# Editing a minibinder against a bacterial bAvd-like protein

The starting design was a 64-residue, three-helix minibinder lying against a mostly helical surface of its target, a bacterial bAvd-like domain-containing protein. All structures and outcomes here were computed, not measured.

Target sequence: MALYYELQVFKDVYTLVQKVFLYTQNFPREYKYTLGQDMKRDAIQLVRSIYRANKAKDKVVYLETFLDDFELLKFEMKTKTV

Starting binder: SEEEDEKKLKEAYKAAKKASKKGDKEAQTVAFLIVIIPALRIIESDLKLLANGDYDKLKKLKKQ

Predicted complex (target, then binder):
Amino acid sequence: MALYYELQVFKDVYTLVQKVFLYTQNFPREYKYTLGQDMKRDAIQLVRSIYRANKAKDKVVYLETFLDDFELLKFEMKTKTV
Amino acid sequence: SEEEDEKKLKEAYKAAKKASKKGDKEAQTVAFLIVIIPALRIIESDLKLLANGDYDKLKKLKKQ
């Protein structure tokens, strides 16, 4: 699967991970090493799931893993706003 | 809007499951891209709000 959109998706997720790392470095120390570490971990798992889905013959299990980590990341950002 | 992107995610996930059951490799590839693109948009938008300190808007976008 070497489509133009595959390259764009990898570029976009890689950029997103860089932004997560950048913005979590600005977290107050209280959250930086707890929530910030969880957000970084979950963002990296998005990249891993996309990479695995791209290589897999059956992509659904890796898309489900992607969506699970996506929901976790969304929840983590809501936790910061509380 | 994040609501539109969430709807696209649900529809794309259903399409991906249907394609997987049929063994349709091309349809699975299309569903793969359709799921991930709006998901990345949602996360990027939410992260931008968080970075800008717009917590009220971010809280409203998350299901309370």
């Amino acid at each position: 699967m070497a489509l133009y959109y595959e390259l764009q998706v990898f570029k976009d997720v890689y950029t997103l991970v860089q932004k997560v790392f950048l913005y979590t470095q600005n977290f107050p120390r209280e959250y930086k090493y707890t929530l910030g570490q969880d957000m970084k971990r979950d963002a990296i798992q998005l990249v891993r799931s996309i990479y695995r889905a791209n290589k897999a013959k059956d992509k659904v299990v890796y898309l489900e893993t992607f969506l699970d980590d996506f929901e976790l990341l969304k929840f983590e950002m809501k936790t910061k706003t509380v | 809007s994040e609501e539109e992107d969430e709807k696209k995610l649900k529809e794309a996930y259903k399409a991906a499951k249907k394609a997987s059951k049929k063994g349709d490799k091309e349809a699975q590839t299309v569903a793969f891209l359709i799921v991930i693109i709006p998901a990345l948009r949602i996360i990027e938008s939410d992260l931008k709000l968080l970075a800008n300190g717009d917590y009220d808007k971010l809280k409203k976008l998350k299901k309370q």

The binder's second helix supplied most of the interface, laying Phe32, Ile36, Leu40, Ile43 and Leu47 along a hydrophobic strip that included target Ile50, Phe66, Phe70 and Met77. The first helix rested against target Glu64 and Leu67, and the third reached target Lys78 and Thr81.

Each variant was made from, and compared with, the best design so far, called the reference. Edits always name binder residues.

## 1. Phe32→Val/Leu33→Gln

With Phe32→Val/Leu33→Gln, predicted binding improved. Valine kept the contacts with target Lys59 and Leu63 but gave up Ile50, Ala53 and Asn54. Glutamine stayed on target Tyr5 and exchanged Glu6 for Val9. The contacts alone did not explain the gain, and neither edit could be credited separately. This variant became the reference.

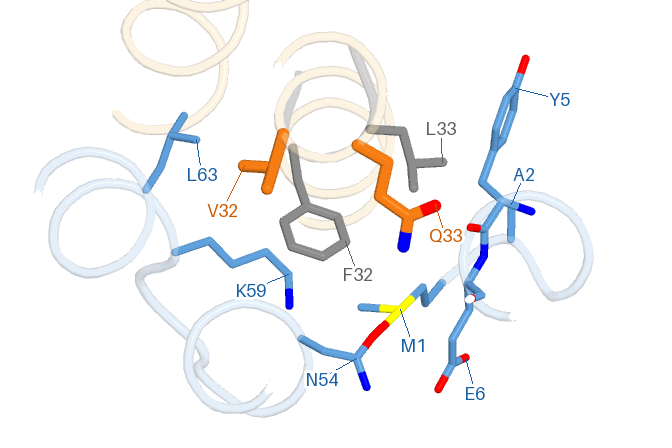
Phe32→Val/Leu33→Gln near target Tyr5, Lys59 and Leu63, with old side chains in gray, new ones in orange and target residues in blue. Throughout, dashed lines are the polar contacts of just the one model drawn; a bond that most other predictions lack is treated as absent in the text.

## 2. Ala16→Gln/Leu47→Val

Ala16→Gln/Leu47→Val was predicted to be highly detrimental to binding and was discarded. Binder Ala16 had only grazed target Val60 and Leu63, whereas Leu47 had nestled among target Lys19, Val20, Tyr23 and Met77. The variant could not be placed reliably, leaving no new contacts to inspect. Valine may have underfilled the pocket, or glutamine may have crowded its surroundings.

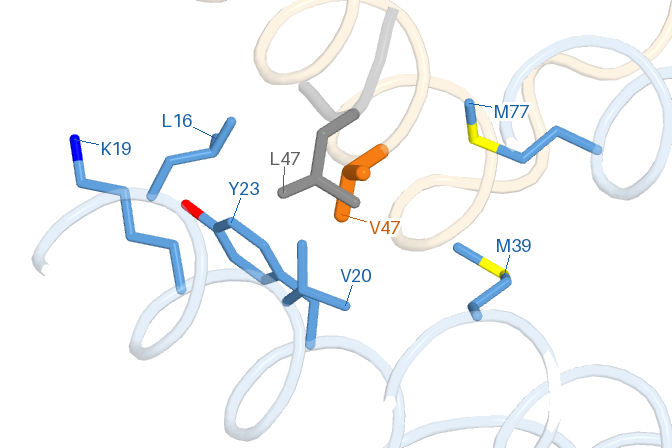
Leu47→Val among target Lys19, Val20, Tyr23 and Met77.

## 3. Val35→Arg/Ile42→Val

Next to the reference, the Val35→Arg/Ile42→Val variant was expected to bind far worse. Binder Val35 had rested on target Leu63 and Leu67, but arginine merely brushed Leu67. Shortening position 42 removed its contacts with target Phe70 and Lys74. The binder also shifted, losing salt bridges to target Lys74 and Lys78. A charge on a hydrophobic patch and a shorter side chain could both have contributed, and neither edit was kept.

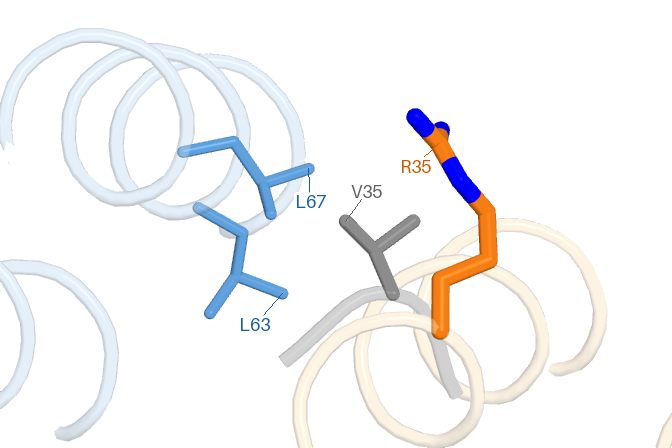
Val35→Arg beside target Leu63 and Leu67.

## 4. Ile37→Val/Leu40→Tyr/Leu50→Met

The prediction for Ile37→Val/Leu40→Tyr/Leu50→Met was reduced binding, so the reference stood. Position 37 made only glancing contact either way. Tyrosine left target Asp12 and Val13 for Thr15 and Leu16 and hydrogen-bonded to Lys19, while methionine added target Met39 to Phe27 and Met77. The bulky ring may have fitted poorly where leucine had sat, although no edit was isolated. New contacts did not guarantee a better design.

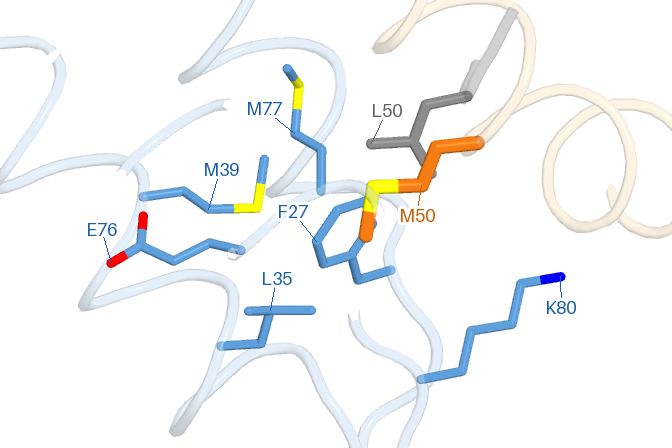
Leu50→Met near target Phe27, Met39 and Met77.

## 5. Glu44→Pro/Ala51→Leu

For Glu44→Pro/Ala51→Leu, modelled binding deteriorated sharply, and both edits were dropped. Binder Glu44 had formed a salt bridge with target Lys19, and Ala51 had sat against target Tyr23. No dependable arrangement emerged for the variant. Proline removes the charge and tends to disrupt a helix, making it a plausible cause, though leucine may also have been too large.

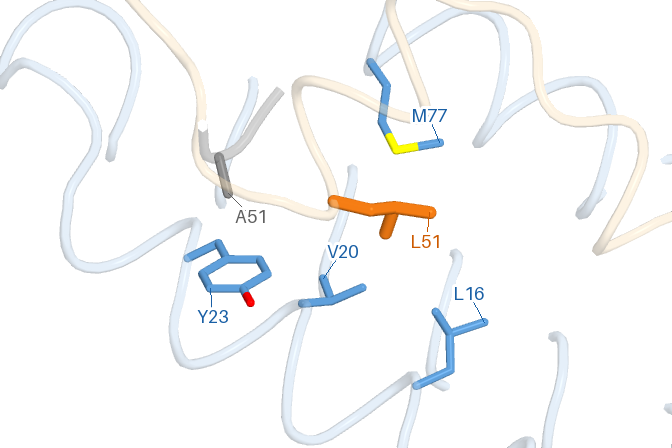
Ala51→Leu near target Val20 and Tyr23, with the variant laid onto the reference's pose.

## 6. Glu2→Lys/Ile43→Leu

Glu2→Lys/Ile43→Leu was predicted to be roughly neutral for binding and was not adopted. At position 2, a salt bridge with target Lys78 gave way to two neighbouring positive charges. Leucine retained target Leu16, Phe70, Leu73 and Lys74 but lost Met77. This suggested that the salt bridge near the binder's end mattered little and that the central pocket accepted a similar hydrophobic residue.

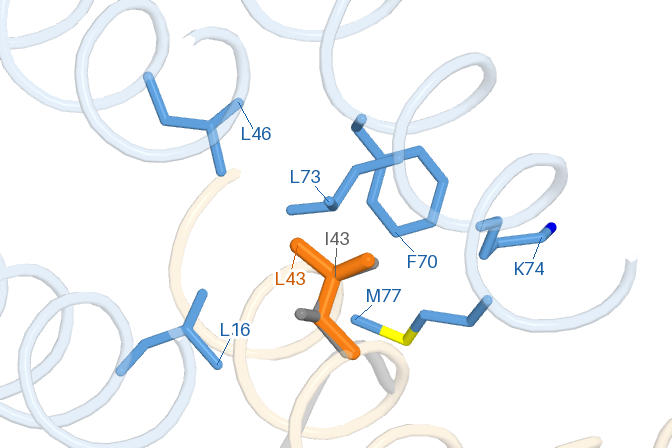
Ile43→Leu among target Leu16, Phe70, Leu73 and Met77.

## 7. Lys59→Asp

The Lys59→Asp variant was expected to bind about as well as the reference. The binder's lysine had skimmed target Thr81 and Val82, and aspartate formed a hydrogen bond to Thr81. At an interface edge, such a bond may simply replace one with water. The edit was left out.

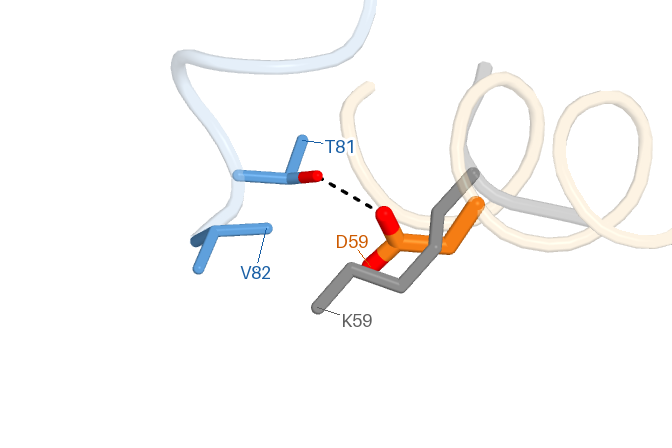
Lys59→Asp beside target Thr81 and Val82.

## 8. Glu44→Asp/Lys62→Leu

For Glu44→Asp/Lys62→Leu, the prediction was enhanced binding, making this the new reference. The partners stayed the same: position 44 formed a salt bridge with target Lys19, and position 62 lay against target Lys78. Leucine may have relieved repulsion between the two lysines, and the shorter acid may have sacrificed less flexibility in forming its bridge.

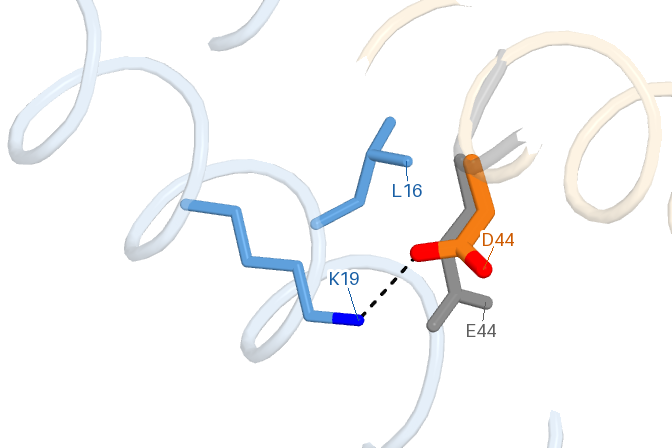
Glu44→Asp near target Leu16 and Lys19.

## 9. Val30→Ile

With Val30→Ile, computed binding remained essentially unchanged. Neither side chain made lasting contact with the target, so the extra carbon presumably had little to act on. The reference kept valine.

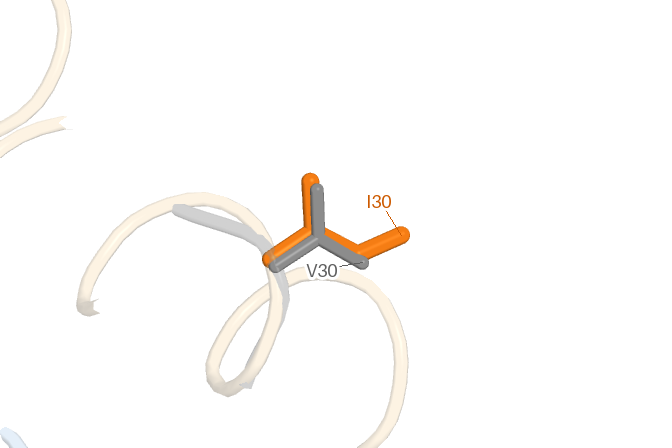
Val30→Ile, with no target residue close enough to be drawn.

## 10. Gln28→Glu

Gln28→Glu was predicted to benefit binding and was carried forward. Both residues leaned on target Lys59 and hydrogen-bonded to its backbone. Glutamate has nearly the shape of glutamine but adds a negative charge, so attraction to that lysine was a reasonable explanation. The gain came despite a lost hydrogen bond between binder Ser20 and target Asp58.

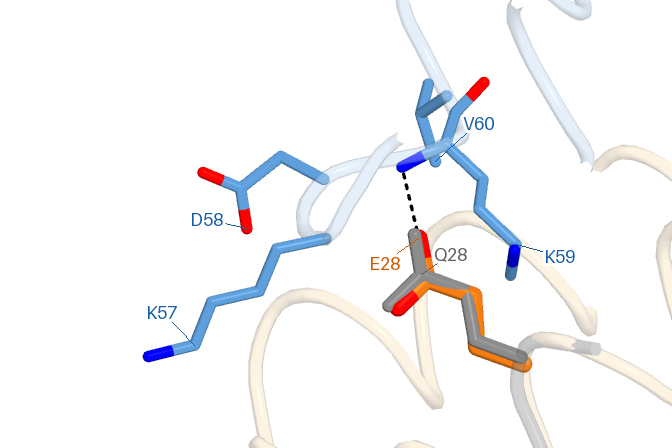
Gln28→Glu beside target Lys57, Asp58, Lys59 and Val60.

## 11. Leu9→Val/Gln33→Glu/Lys48→Asp

Compared with the reference, Leu9→Val/Gln33→Glu/Lys48→Asp was modelled to bind better, and all three edits were kept. Position 9 lost target Phe70 and now only grazed Leu67. Position 33 went from brushing target Tyr5 to lying along Leu3, Tyr4 and Tyr5, with hydrogen bonds to the backbones of both tyrosines. At position 48, lysine had hardly touched target Lys19, whereas aspartate formed a salt bridge with it and a hydrogen bond to target Tyr23. These gains plausibly outweighed the lost packing.

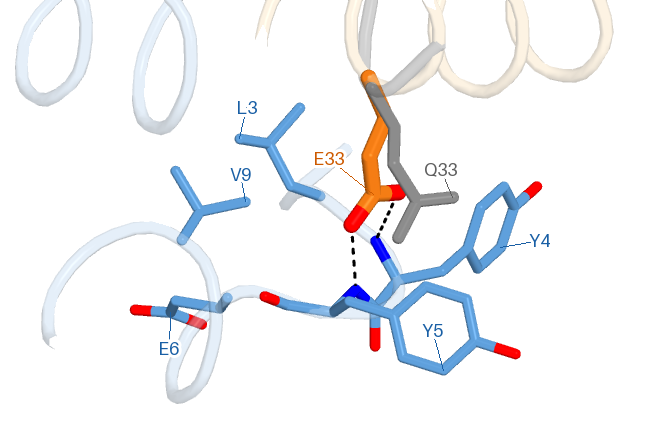
Gln33→Glu beside target Leu3, Tyr4 and Tyr5.

## 12. Val30→Ile/Glu33→Gln

The predicted verdict on Val30→Ile/Glu33→Gln was little change in binding, so the reference stayed. Position 30 lost a contact it had acquired with target Tyr4. Glutamine touched only target Tyr5, without the backbone hydrogen bonds. That these losses were tolerated hinted that the previous gain owed more to another edit, perhaps Lys48→Asp.

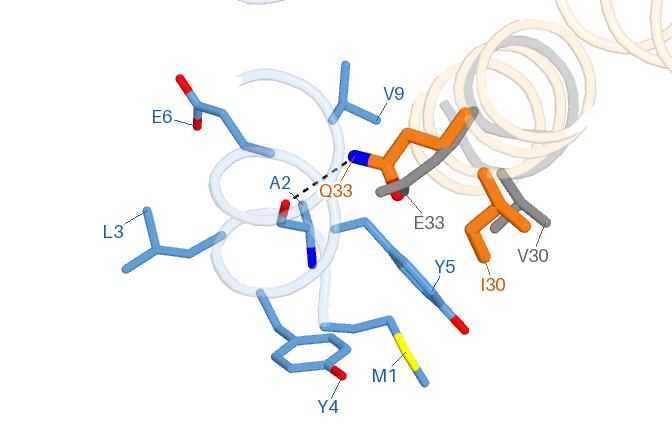
Val30→Ile/Glu33→Gln near target Leu3, Tyr4 and Tyr5.

## 13. Glu6→Tyr

For Glu6→Tyr, predicted binding stayed about level. Glutamate had formed a salt bridge with target Lys74 while sitting near the like-charged Glu71. Tyrosine instead contacted target Phe70 and hydrogen-bonded to Glu71. The gains and losses appeared to cancel, and the edit was set aside.

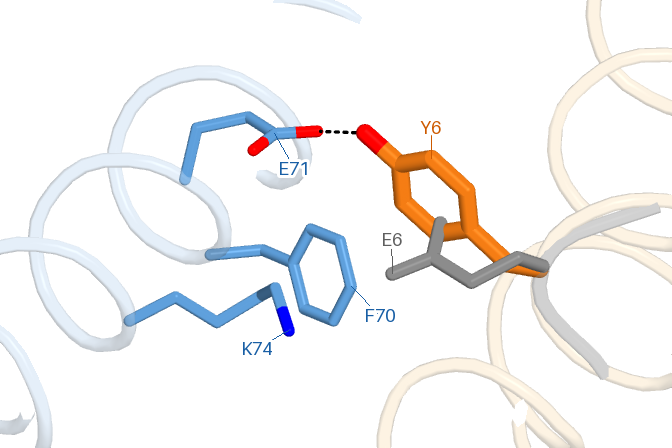
Glu6→Tyr near target Phe70, Glu71 and Lys74.

## 14. Ile34→Lys/Asp46→Leu/Lys63→Asn

Applied to the reference, Ile34→Lys/Asp46→Leu/Lys63→Asn was predicted to be beneficial for binding. Position 34 had no stable target contact before or after. Leucine replaced a charge against hydrophobic target Met77 and also reached Lys74. Asparagine hydrogen-bonded to target Lys78, which the old lysine had only skimmed. Better hydrophobic matching and less repulsion could both have helped, and the variant became the reference.

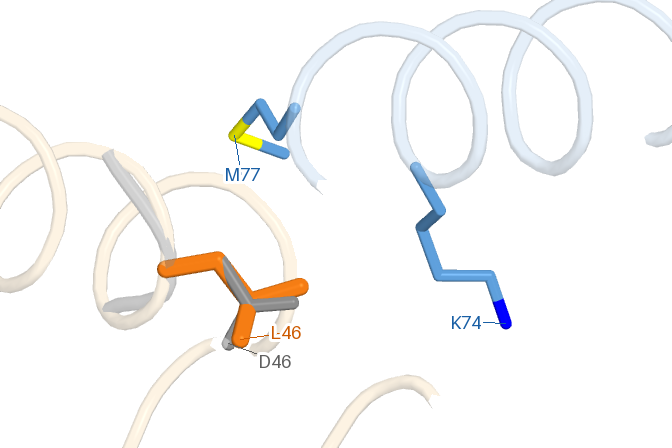
Asp46→Leu against target Lys74 and Met77.

## 15. Glu28→Gln/Ile36→Arg

Next to the reference, Glu28→Gln/Ile36→Arg was expected to bind worse and was rejected. Glutamine kept the contacts with target Lys59 and added a hydrogen bond to the backbone of Val60, but undid an earlier favorable edit. Arginine retained target Ile50 and Phe66 while trading Val9 for a hydrogen bond to Asn54. Binder Lys25 also lost its salt bridge with target Asp58. Removing one charge and partly burying another may both have been costly.

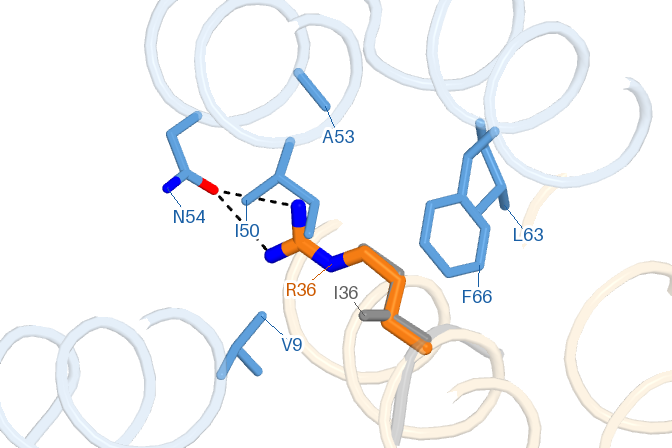
Ile36→Arg among target Val9, Ile50, Asn54 and Phe66.

## 16. Ala16→Gln/Glu33→Asn

With Ala16→Gln/Glu33→Asn, computed binding deteriorated greatly, and neither edit was retained. Glutamine pressed against target Leu63, which alanine had scarcely reached, and asparagine kept target Tyr5 while adding Val9. Elsewhere, binder Lys25 lost its salt bridge with target Asp58, and binder Glu28 lost its hydrogen bond to target Lys59. Both variants containing Ala16→Gln fared far worse, suggesting limited room there, though that edit was never tried alone.

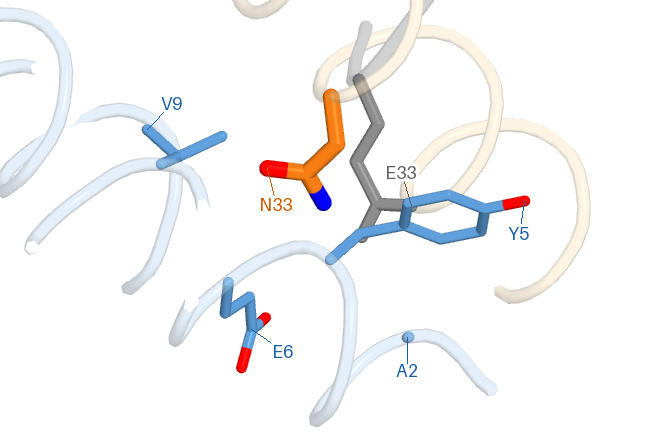
Glu33→Asn near target Tyr5 and Val9.

## The final design

The best design overall was variant 14, which accumulated the edits of variants 1, 8, 10, 11 and 14. It was predicted to bind far better than the starting design, with a confidently modelled interface.

Final binder: SEEEDEKKVKEAYKAAKKASKKGDKEAETVAVEKVIIPALRIIDSLLDLLANGDYDKLKKLLNQ

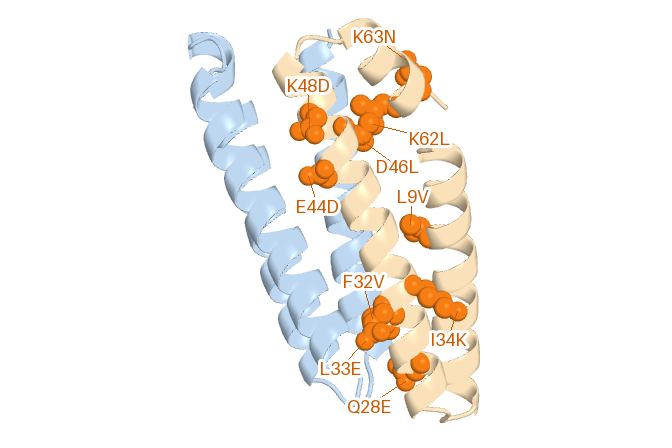
The final complex, with the target in pale blue, the binder in pale orange and side chains that differ from the start as orange spheres.

## What this target wants

The predictions favored a hydrophobic face on the binder's second helix. Binder Val32, Val35, Ile36, Ala39, Leu40 and Ile42 covered the region around target Leu63, Phe66 and Phe70. Binder Ile43, Leu46 and Leu47 gathered around target Met77, joined by Leu62 from the third helix. Aliphatic side chains suited this face, and position 43 appeared to accept leucine too.

Around that core, the predictions favored accommodating the target's lysines: acids at binder positions 44 and 48 for target Lys19, glutamate at 28 for target Lys59, and uncharged residues at 62 and 63 beside target Lys78. Of these, only the glutamate was shown to help on its own. Binder positions 2, 6, 30 and 59 tolerated the alternatives tried.

The predictions disfavored variants with arginine at binder position 35 or 36, proline at 44, smaller side chains at 42 or 47, or bulkier ones at 16, 40 or 51. Each came with other edits, so these were likely hazards rather than established causes.